Editing a minibinder against levanase

The target is levanase from Arthrobacter: MIDPTALTRTVAYTELDVDGIRSVAGGGAVQLIEITFVPGSADEFGLVIRGNGNEGTRIGIRPGDGRLLVDRTVSGNTAFHGAFSSIDTAPLRAMDGAYRLRIFVDHCSVEIFAQDGEVTLTELIFPDPSGTGVSLYTTGGTAKVASLRLTTLA

The starting binder is: GVYLYDKPYKSLDELLKDKKQLEEVGKKYVRKNKNTDKWEIILLFKFEKNGEIIIKRFPQEIPVDKNGKFDFDFVIKIMKNIYKYYQ

The two are predicted to dock like this:
Amino acid sequence: MIDPTALTRTVAYTELDVDGIRSVAGGGAVQLIEITFVPGSADEFGLVIRGNGNEGTRIGIRPGDGRLLVDRTVSGNTAFHGAFSSIDTAPLRAMDGAYRLRIFVDHCSVEIFAQDGEVTLTELIFPDPSGTGVSLYTTGGTAKVASLRLTTLA
Amino acid sequence: GVYLYDKPYKSLDELLKDKKQLEEVGKKYVRKNKNTDKWEIILLFKFEKNGEIIIKRFPQEIPVDKNGKFDFDFVIKIMKNIYKYYQ
């Protein structure tokens, strides 16, 4: 999966406040994202990965609904079959007041391990190759990112 | 070359023409995802490039009924898209 001889870069943040959209450094086509969210007032919070300003894959948490979601509807090439463009969800509850995600991004996939692997999702995505950006977001309020580590692998 | 599970092909085009093998993979490797409660197919690709074999597993939610029937056109389109990213 990951080439251990590849040059890697890691960017780390602590105690980020998020209200709206906030771009972060790092990213890439192949990356590991480790993030801990602490809910605030927001209805939804999360990340957009493989972003290029127009497209991206949204990974969100709605604490009021107890759901993790992956939104592929604007993730890149989605029109090739009607069954591909989707918002997929899974149950997700806070653990010790927080939401911990490990996100493995590959060229055409994303694999999410939430709450230390209690919830997992794997999604295919067909993003524009220029899509290397990561942004944080909230909707309807605020959230805090207690920790964020982005490791760029390619 | 490219492999679908253990079956080798000279090219992606030859793999995509093998409808019987695609159907057999679909029947064998469909499972229910416990987190989403939706059906998915597991596609195991091996890509041979410069003497190396790169192995990738691709679970993909697809519409299948309880009898394991799925749209092979969907599977073909997924495989074409995956192949583009590993060229």

Every structure and effect on binding described here is a computed estimate, presumably reasonable but never measured.

Is the mutant with binder edits Asp37Gly and Pro59Val worth pursuing for binding?

Prediction: Yes, it binds better, and becomes the baseline. Position 37 has no steady target contact before or after, and valine rests against the target's Thr122 as proline did. Valine generally suits a strand better, but neither edit can be credited alone.

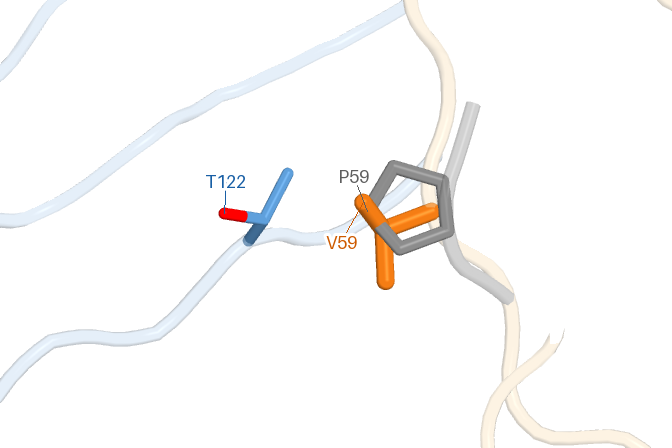
Pro59Val beside target Thr122, with the old side chain gray, the new one orange and the target's residues blue. In every panel, a dashed line is a polar contact in that particular model; the description keeps to bonds found in a majority of the models.

With Phe74Thr and Tyr86Val, does the mutant bind the target better or worse than the baseline?

Prediction: Far worse. In the baseline, these helix residues meet different patches: Phe74 lies against target His81, while Tyr86 grazes target Asp106, His107 and Cys108. With both rings gone, the binder cannot be placed reliably, and the edits' effects cannot be separated.

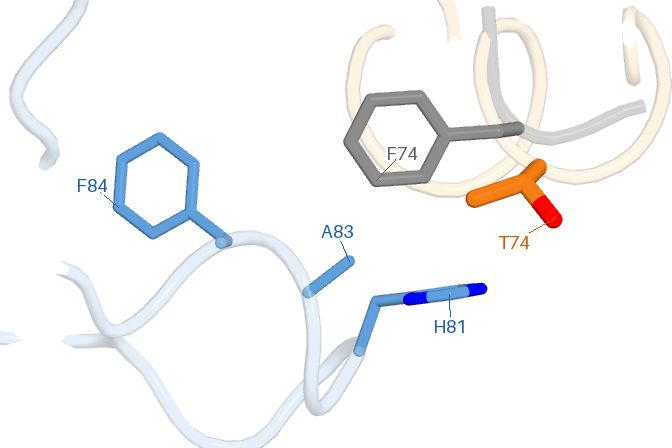
Phe74Thr, overlaid on the earlier design's pose, with target His81, Ala83 and Phe84.

Up, down or flat: how does Gln60Glu affect binding?

Prediction: Sharply down. The binder's Gln60 sits in a strand against target Phe84 and Leu124, and the mutant has no dependable bound arrangement. Glutamate keeps the shape but adds a charge, which may be unwelcome at that reach or beside the binder's own Glu61.

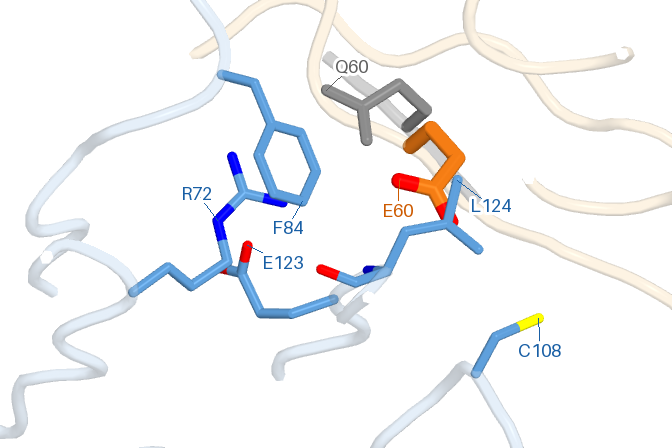
Gln60Glu, overlaid on the earlier design's pose, with target Arg72, Phe84, Cys108, Glu123 and Leu124.

Is Phe74Val worth pursuing?

Prediction: No, it binds worse. The ring that met target His81 is gone, and the binder's placement becomes uncertain. Valine is hydrophobic too, but is probably too short to substitute, and its branching is less suited to a helix.

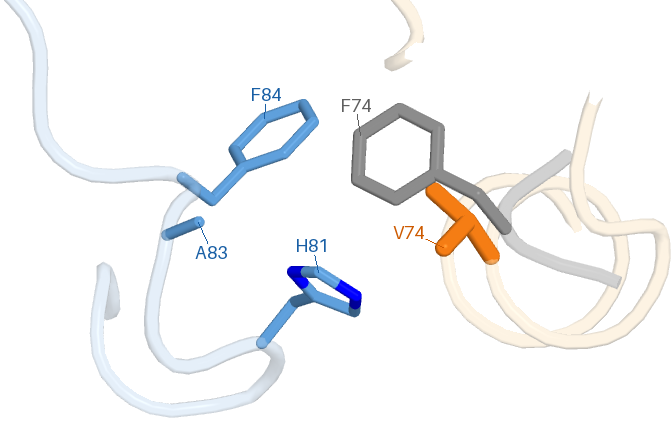
Phe74Val with target His81, Ala83 and Phe84.

Does Ile78Ser leave the binder holding the target more or less tightly than the baseline?

Prediction: Neither; binding looks about equal. From the binder's helix, Ile78 nestles against target Phe80, Phe84 and Phe126. Serine only brushes Phe80, Leu124 and Phe126, and binder Lys77 loses its contact with target His81. The contacts do not explain why this costs so little. The baseline keeps isoleucine.

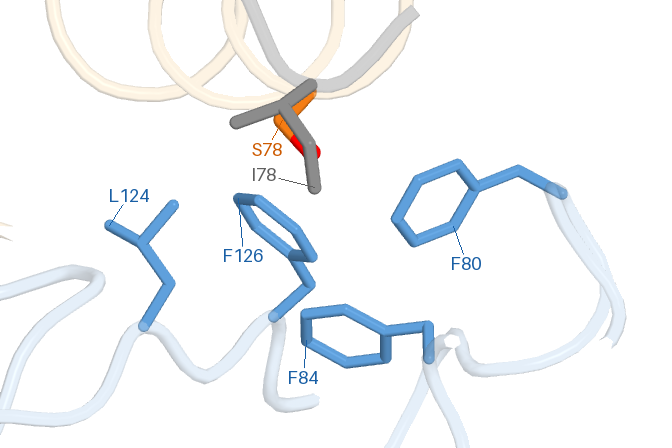
Ile78Ser with target Phe80, Phe84, Leu124 and Phe126.

Is binding up, down or flat with Lys56Gly?

Prediction: Flat. This strand lysine forms a salt bridge with target Asp106, whereas glycine makes no lasting contact. The bridge may be worth little because water competes for both charges. Lysine stays.

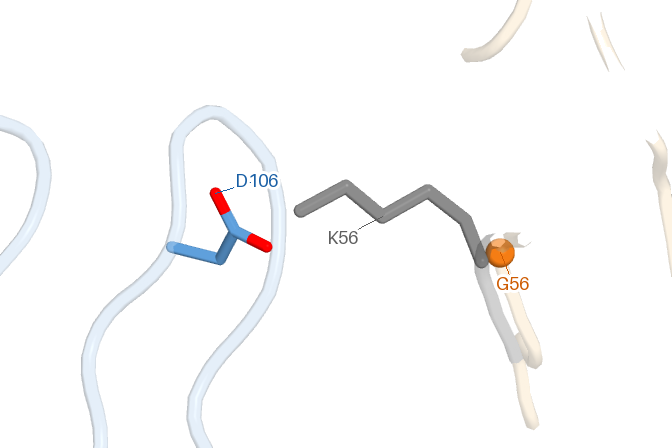
Lys56Gly with target Asp106.

Is Gln60His worth taking further?

Prediction: No, it binds worse. Glutamine lies against target Phe84 and Leu124, while the histidine mutant cannot be positioned with confidence. A rigid, bulkier ring may fit this space poorly.

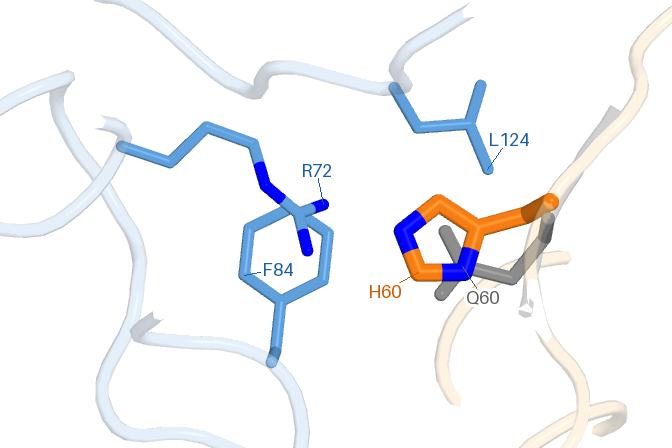
Gln60His with target Arg72, Phe84 and Leu124.

Does the mutant carrying both Lys38Val and Tyr85Trp bind better or worse than the baseline?

Prediction: Much worse. The strand residue Lys38 pairs with target Asp88. The helix residue Tyr85 fits against target His107, Cys108, Phe126 and Pro127, hydrogen bonding to the backbone of the last two. Valine lacks the charge and tryptophan the hydroxyl, so either could be responsible; the mutant's own contacts are uncertain.

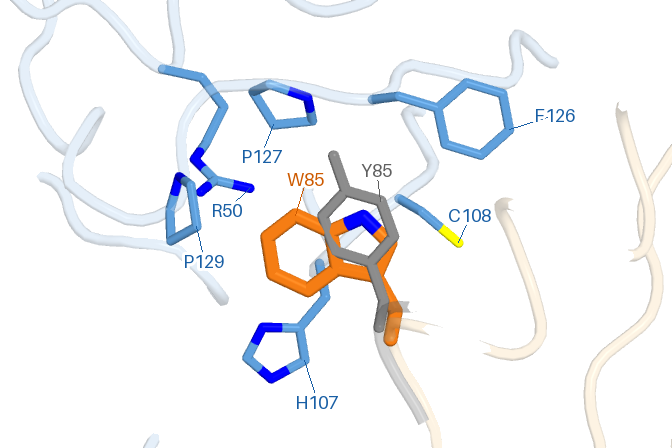
Tyr85Trp with target Arg50, His107, Cys108, Phe126, Pro127 and Pro129.

Up, down or flat: what does Val59Ile do to binding?

Prediction: Flat. Both branched side chains suit a strand and touch target Thr122, so the extra carbon seems to add nothing. The baseline keeps valine.

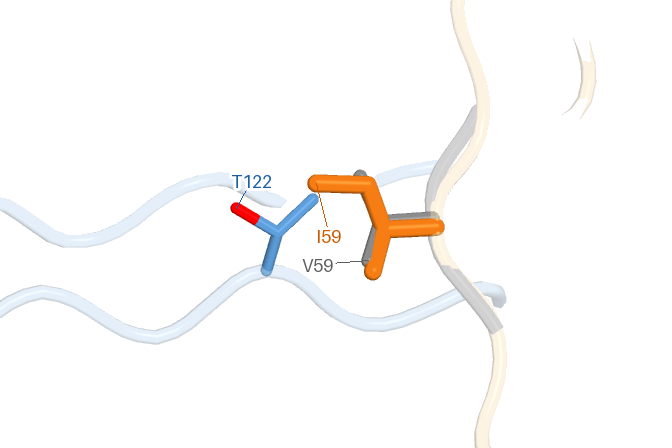
Val59Ile with target Thr122.

Is the Asn35Ile mutant worth pursuing?

Prediction: No, it binds far worse. Asn35 reaches from a binder loop to hydrogen bond with the backbone of target Thr120. Isoleucine's side chain cannot do that, and the mutant has no convincing placement, suggesting that this polar contact helps anchor the loop.

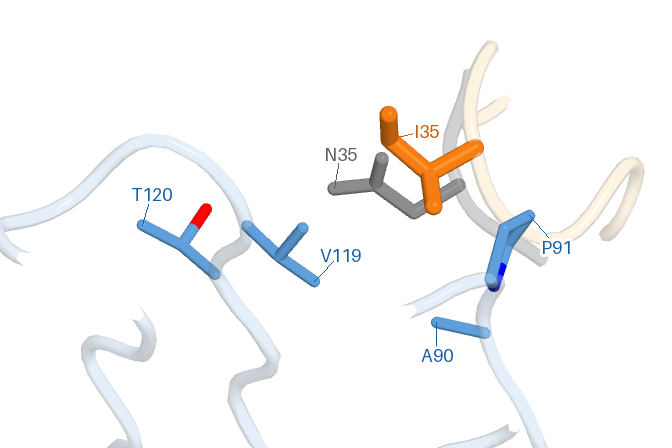
Asn35Ile, overlaid on the earlier design's pose, with target Ala90, Pro91, Val119 and Thr120.

Compared with the baseline, does the Glu61Pro mutant bind the target better or worse?

Prediction: Far better, and the edit is carried forward. Glu61, in a binder strand, holds a negative charge near the target's negative Asp88. Proline only skims target Asp88, Thr122 and Glu123, so the gain plausibly comes from removing repulsion, perhaps helped by a stiffer backbone. Binder Lys38 now also leans on Asp88, and binder Asn81 hydrogen bonds to target Asn77, though binder Tyr85 loses its packing against target Pro127.

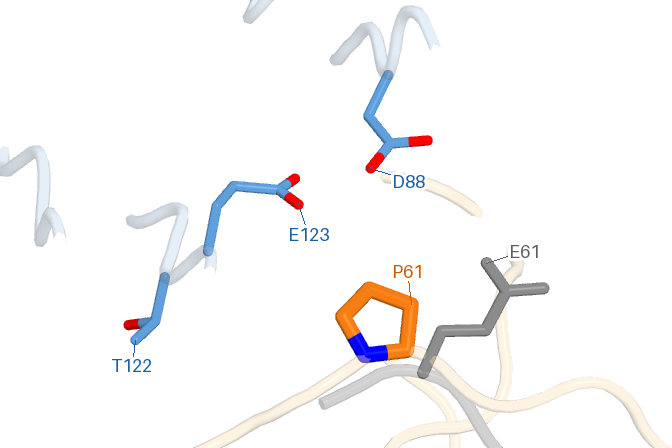
Glu61Pro with target Asp88, Thr122 and Glu123.

Does binding go up, go down or stay flat with Phe58Ile?

Prediction: Down, by a lot. The strand residue Phe58 covers target Cys108 and Leu124, whereas isoleucine hardly reaches Leu124. The hydrogen bond from binder Asn81 to target Asn77 also disappears. Binder Tyr85 and Tyr86 gain contacts with target Pro127 and His107, respectively, but these apparently cannot replace the broad ring.

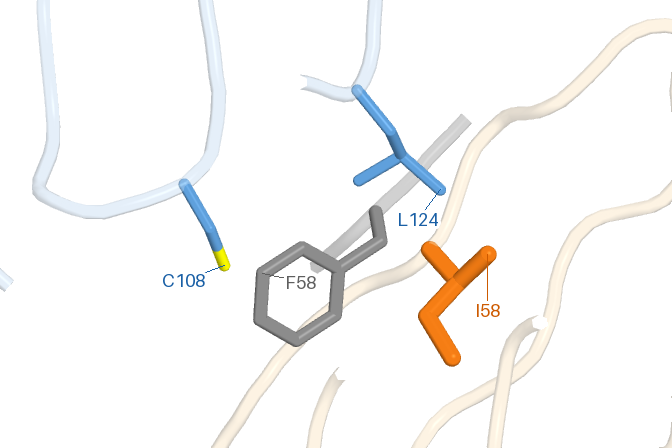
Phe58Ile with target Cys108 and Leu124.

Is the mutant combining Asn33Asp and Tyr85Met worth pursuing?

Prediction: No, it binds worse. Strand position 33 loses its faint contact with target Thr120. Methionine at 85 lies against target His107, Cys108, Phe126 and Pro127, but lacks tyrosine's hydrogen bonds to the backbone there. Binder Lys38 also packs less closely with target Asp88. The missing hydrogen bonds are a plausible cause, though neither edit is tested alone.

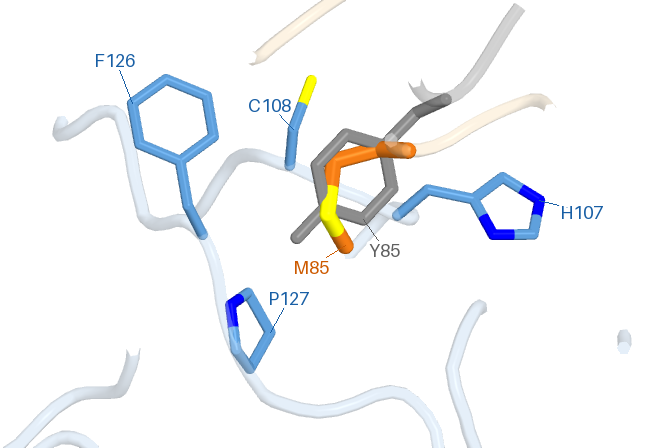
Tyr85Met with target His107, Cys108, Phe126 and Pro127.

Does Gln60Asp leave the binder with a stronger or weaker hold on the target than the baseline has?

Prediction: Far stronger, giving a new baseline. Before the edit, Gln60 hydrogen bonds to target Arg72 and touches Leu124. Aspartate keeps that touch, forms a salt bridge with Arg72 and hydrogen bonds to the Leu124 backbone. Binder Asn33 also gains a hydrogen bond to the backbone of target Thr120. Why might glutamate differ? The shorter aspartate may position its charge better, but glutamate is tested only with binder Glu61 still next door, so length may not be the whole story.

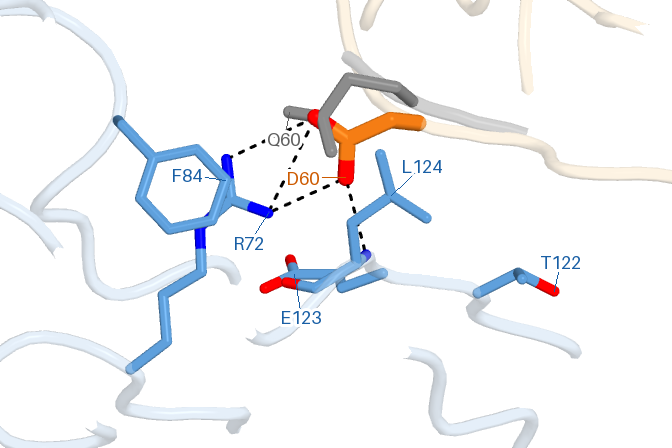
Gln60Asp with target Arg72, Phe84, Thr122, Glu123 and Leu124.

Up, down or flat: how does Ile78Leu affect binding?

Prediction: Flat. Leucine retains the contacts with target Phe84, Leu124 and Phe126 but gives up Phe80. Together with the serine result, this suggests a tolerant position despite its hydrophobic surroundings. Isoleucine stays.

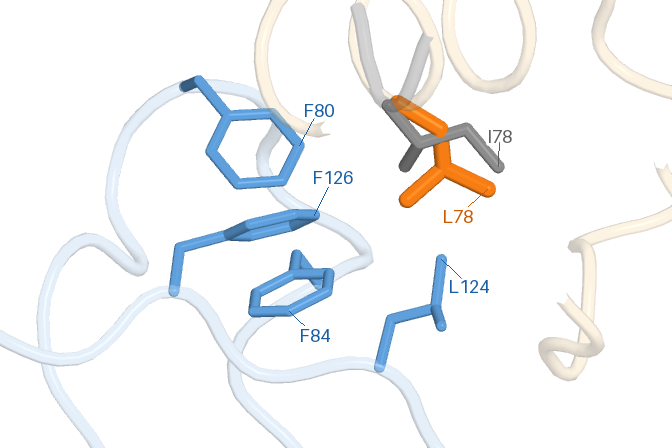
Ile78Leu with target Phe80, Phe84, Leu124 and Phe126.

Is Phe74Leu worth taking further?

Prediction: No, it binds worse. Phe74 now spans target His81, Ala83 and Phe84, and leucine misses Ala83. Binder Ile78 also loses target Leu124, although binder Asn35 gains a hydrogen bond to the target's Glu118 backbone and binder Tyr85 regains packing with target Pro127. As with valine, a smaller aliphatic group seems a poor substitute for the ring.

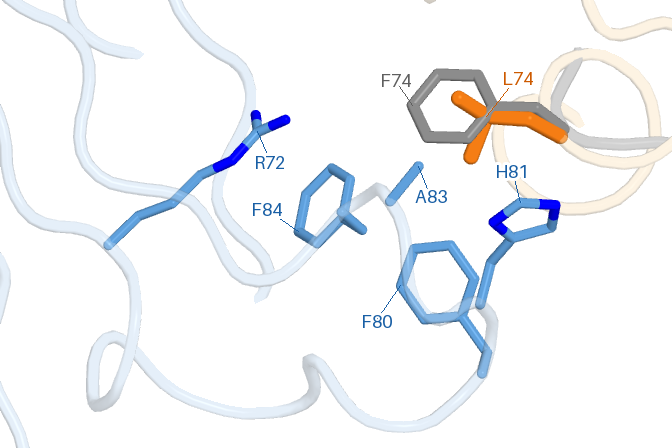
Phe74Leu with target Arg72, Phe80, His81, Ala83 and Phe84.

With Lys38Glu and Asp60Ser, does the mutant bind better or worse than the baseline?

Prediction: Worse. Glutamate at 38 replaces a salt bridge to target Asp88 with a like charge. Serine at 60 still touches target Leu124 but loses both the backbone hydrogen bond and the bridge to Arg72. Binder Asn33, Asn35 and Ile78 also lose contacts with target Thr120, Val119 and Phe84, respectively. Both charge changes may contribute.

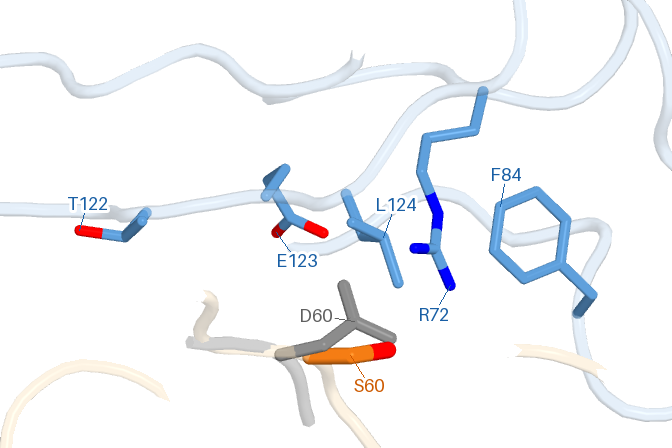
Asp60Ser with target Arg72, Phe84, Thr122, Glu123 and Leu124.

The best design overall carries Asp37Gly, Pro59Val, Gln60Asp and Glu61Pro. It has a confidently modelled interface and is predicted to bind far better than the start. Its sequence is: GVYLYDKPYKSLDELLKDKKQLEEVGKKYVRKNKNTGKWEIILLFKFEKNGEIIIKRFVDPIPVDKNGKFDFDFVIKIMKNIYKYYQ

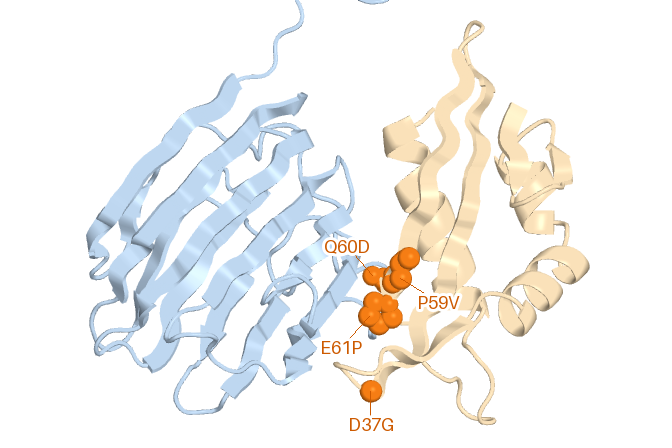
The whole final complex, with the target pale blue, the binder pale orange and the side chains that differ from the start as orange spheres.

What does this target want from a binder? The predictions favor charges that complement its own: aspartate at binder position 60 facing target Arg72, an uncharged proline at 61 near target Asp88, and probably lysine at 38 pairing with that same aspartate. They favor phenylalanine at 58, over target Cys108 and Leu124, and at 74, over target His81, Ala83 and Phe84. They also favor hydrogen bonds to the target's backbone, from binder Asn35 and probably Tyr85, although positions 38 and 85 are changed only in paired edits.

Binder positions 56 and 78 appear tolerant, and valine and isoleucine serve about equally at 59. The predictions argue against acidic side chains near target Asp88, smaller aliphatic replacements for the two phenylalanines, a hydrophobic replacement for binder Asn35, and histidine or glutamate at 60, at least alongside Glu61.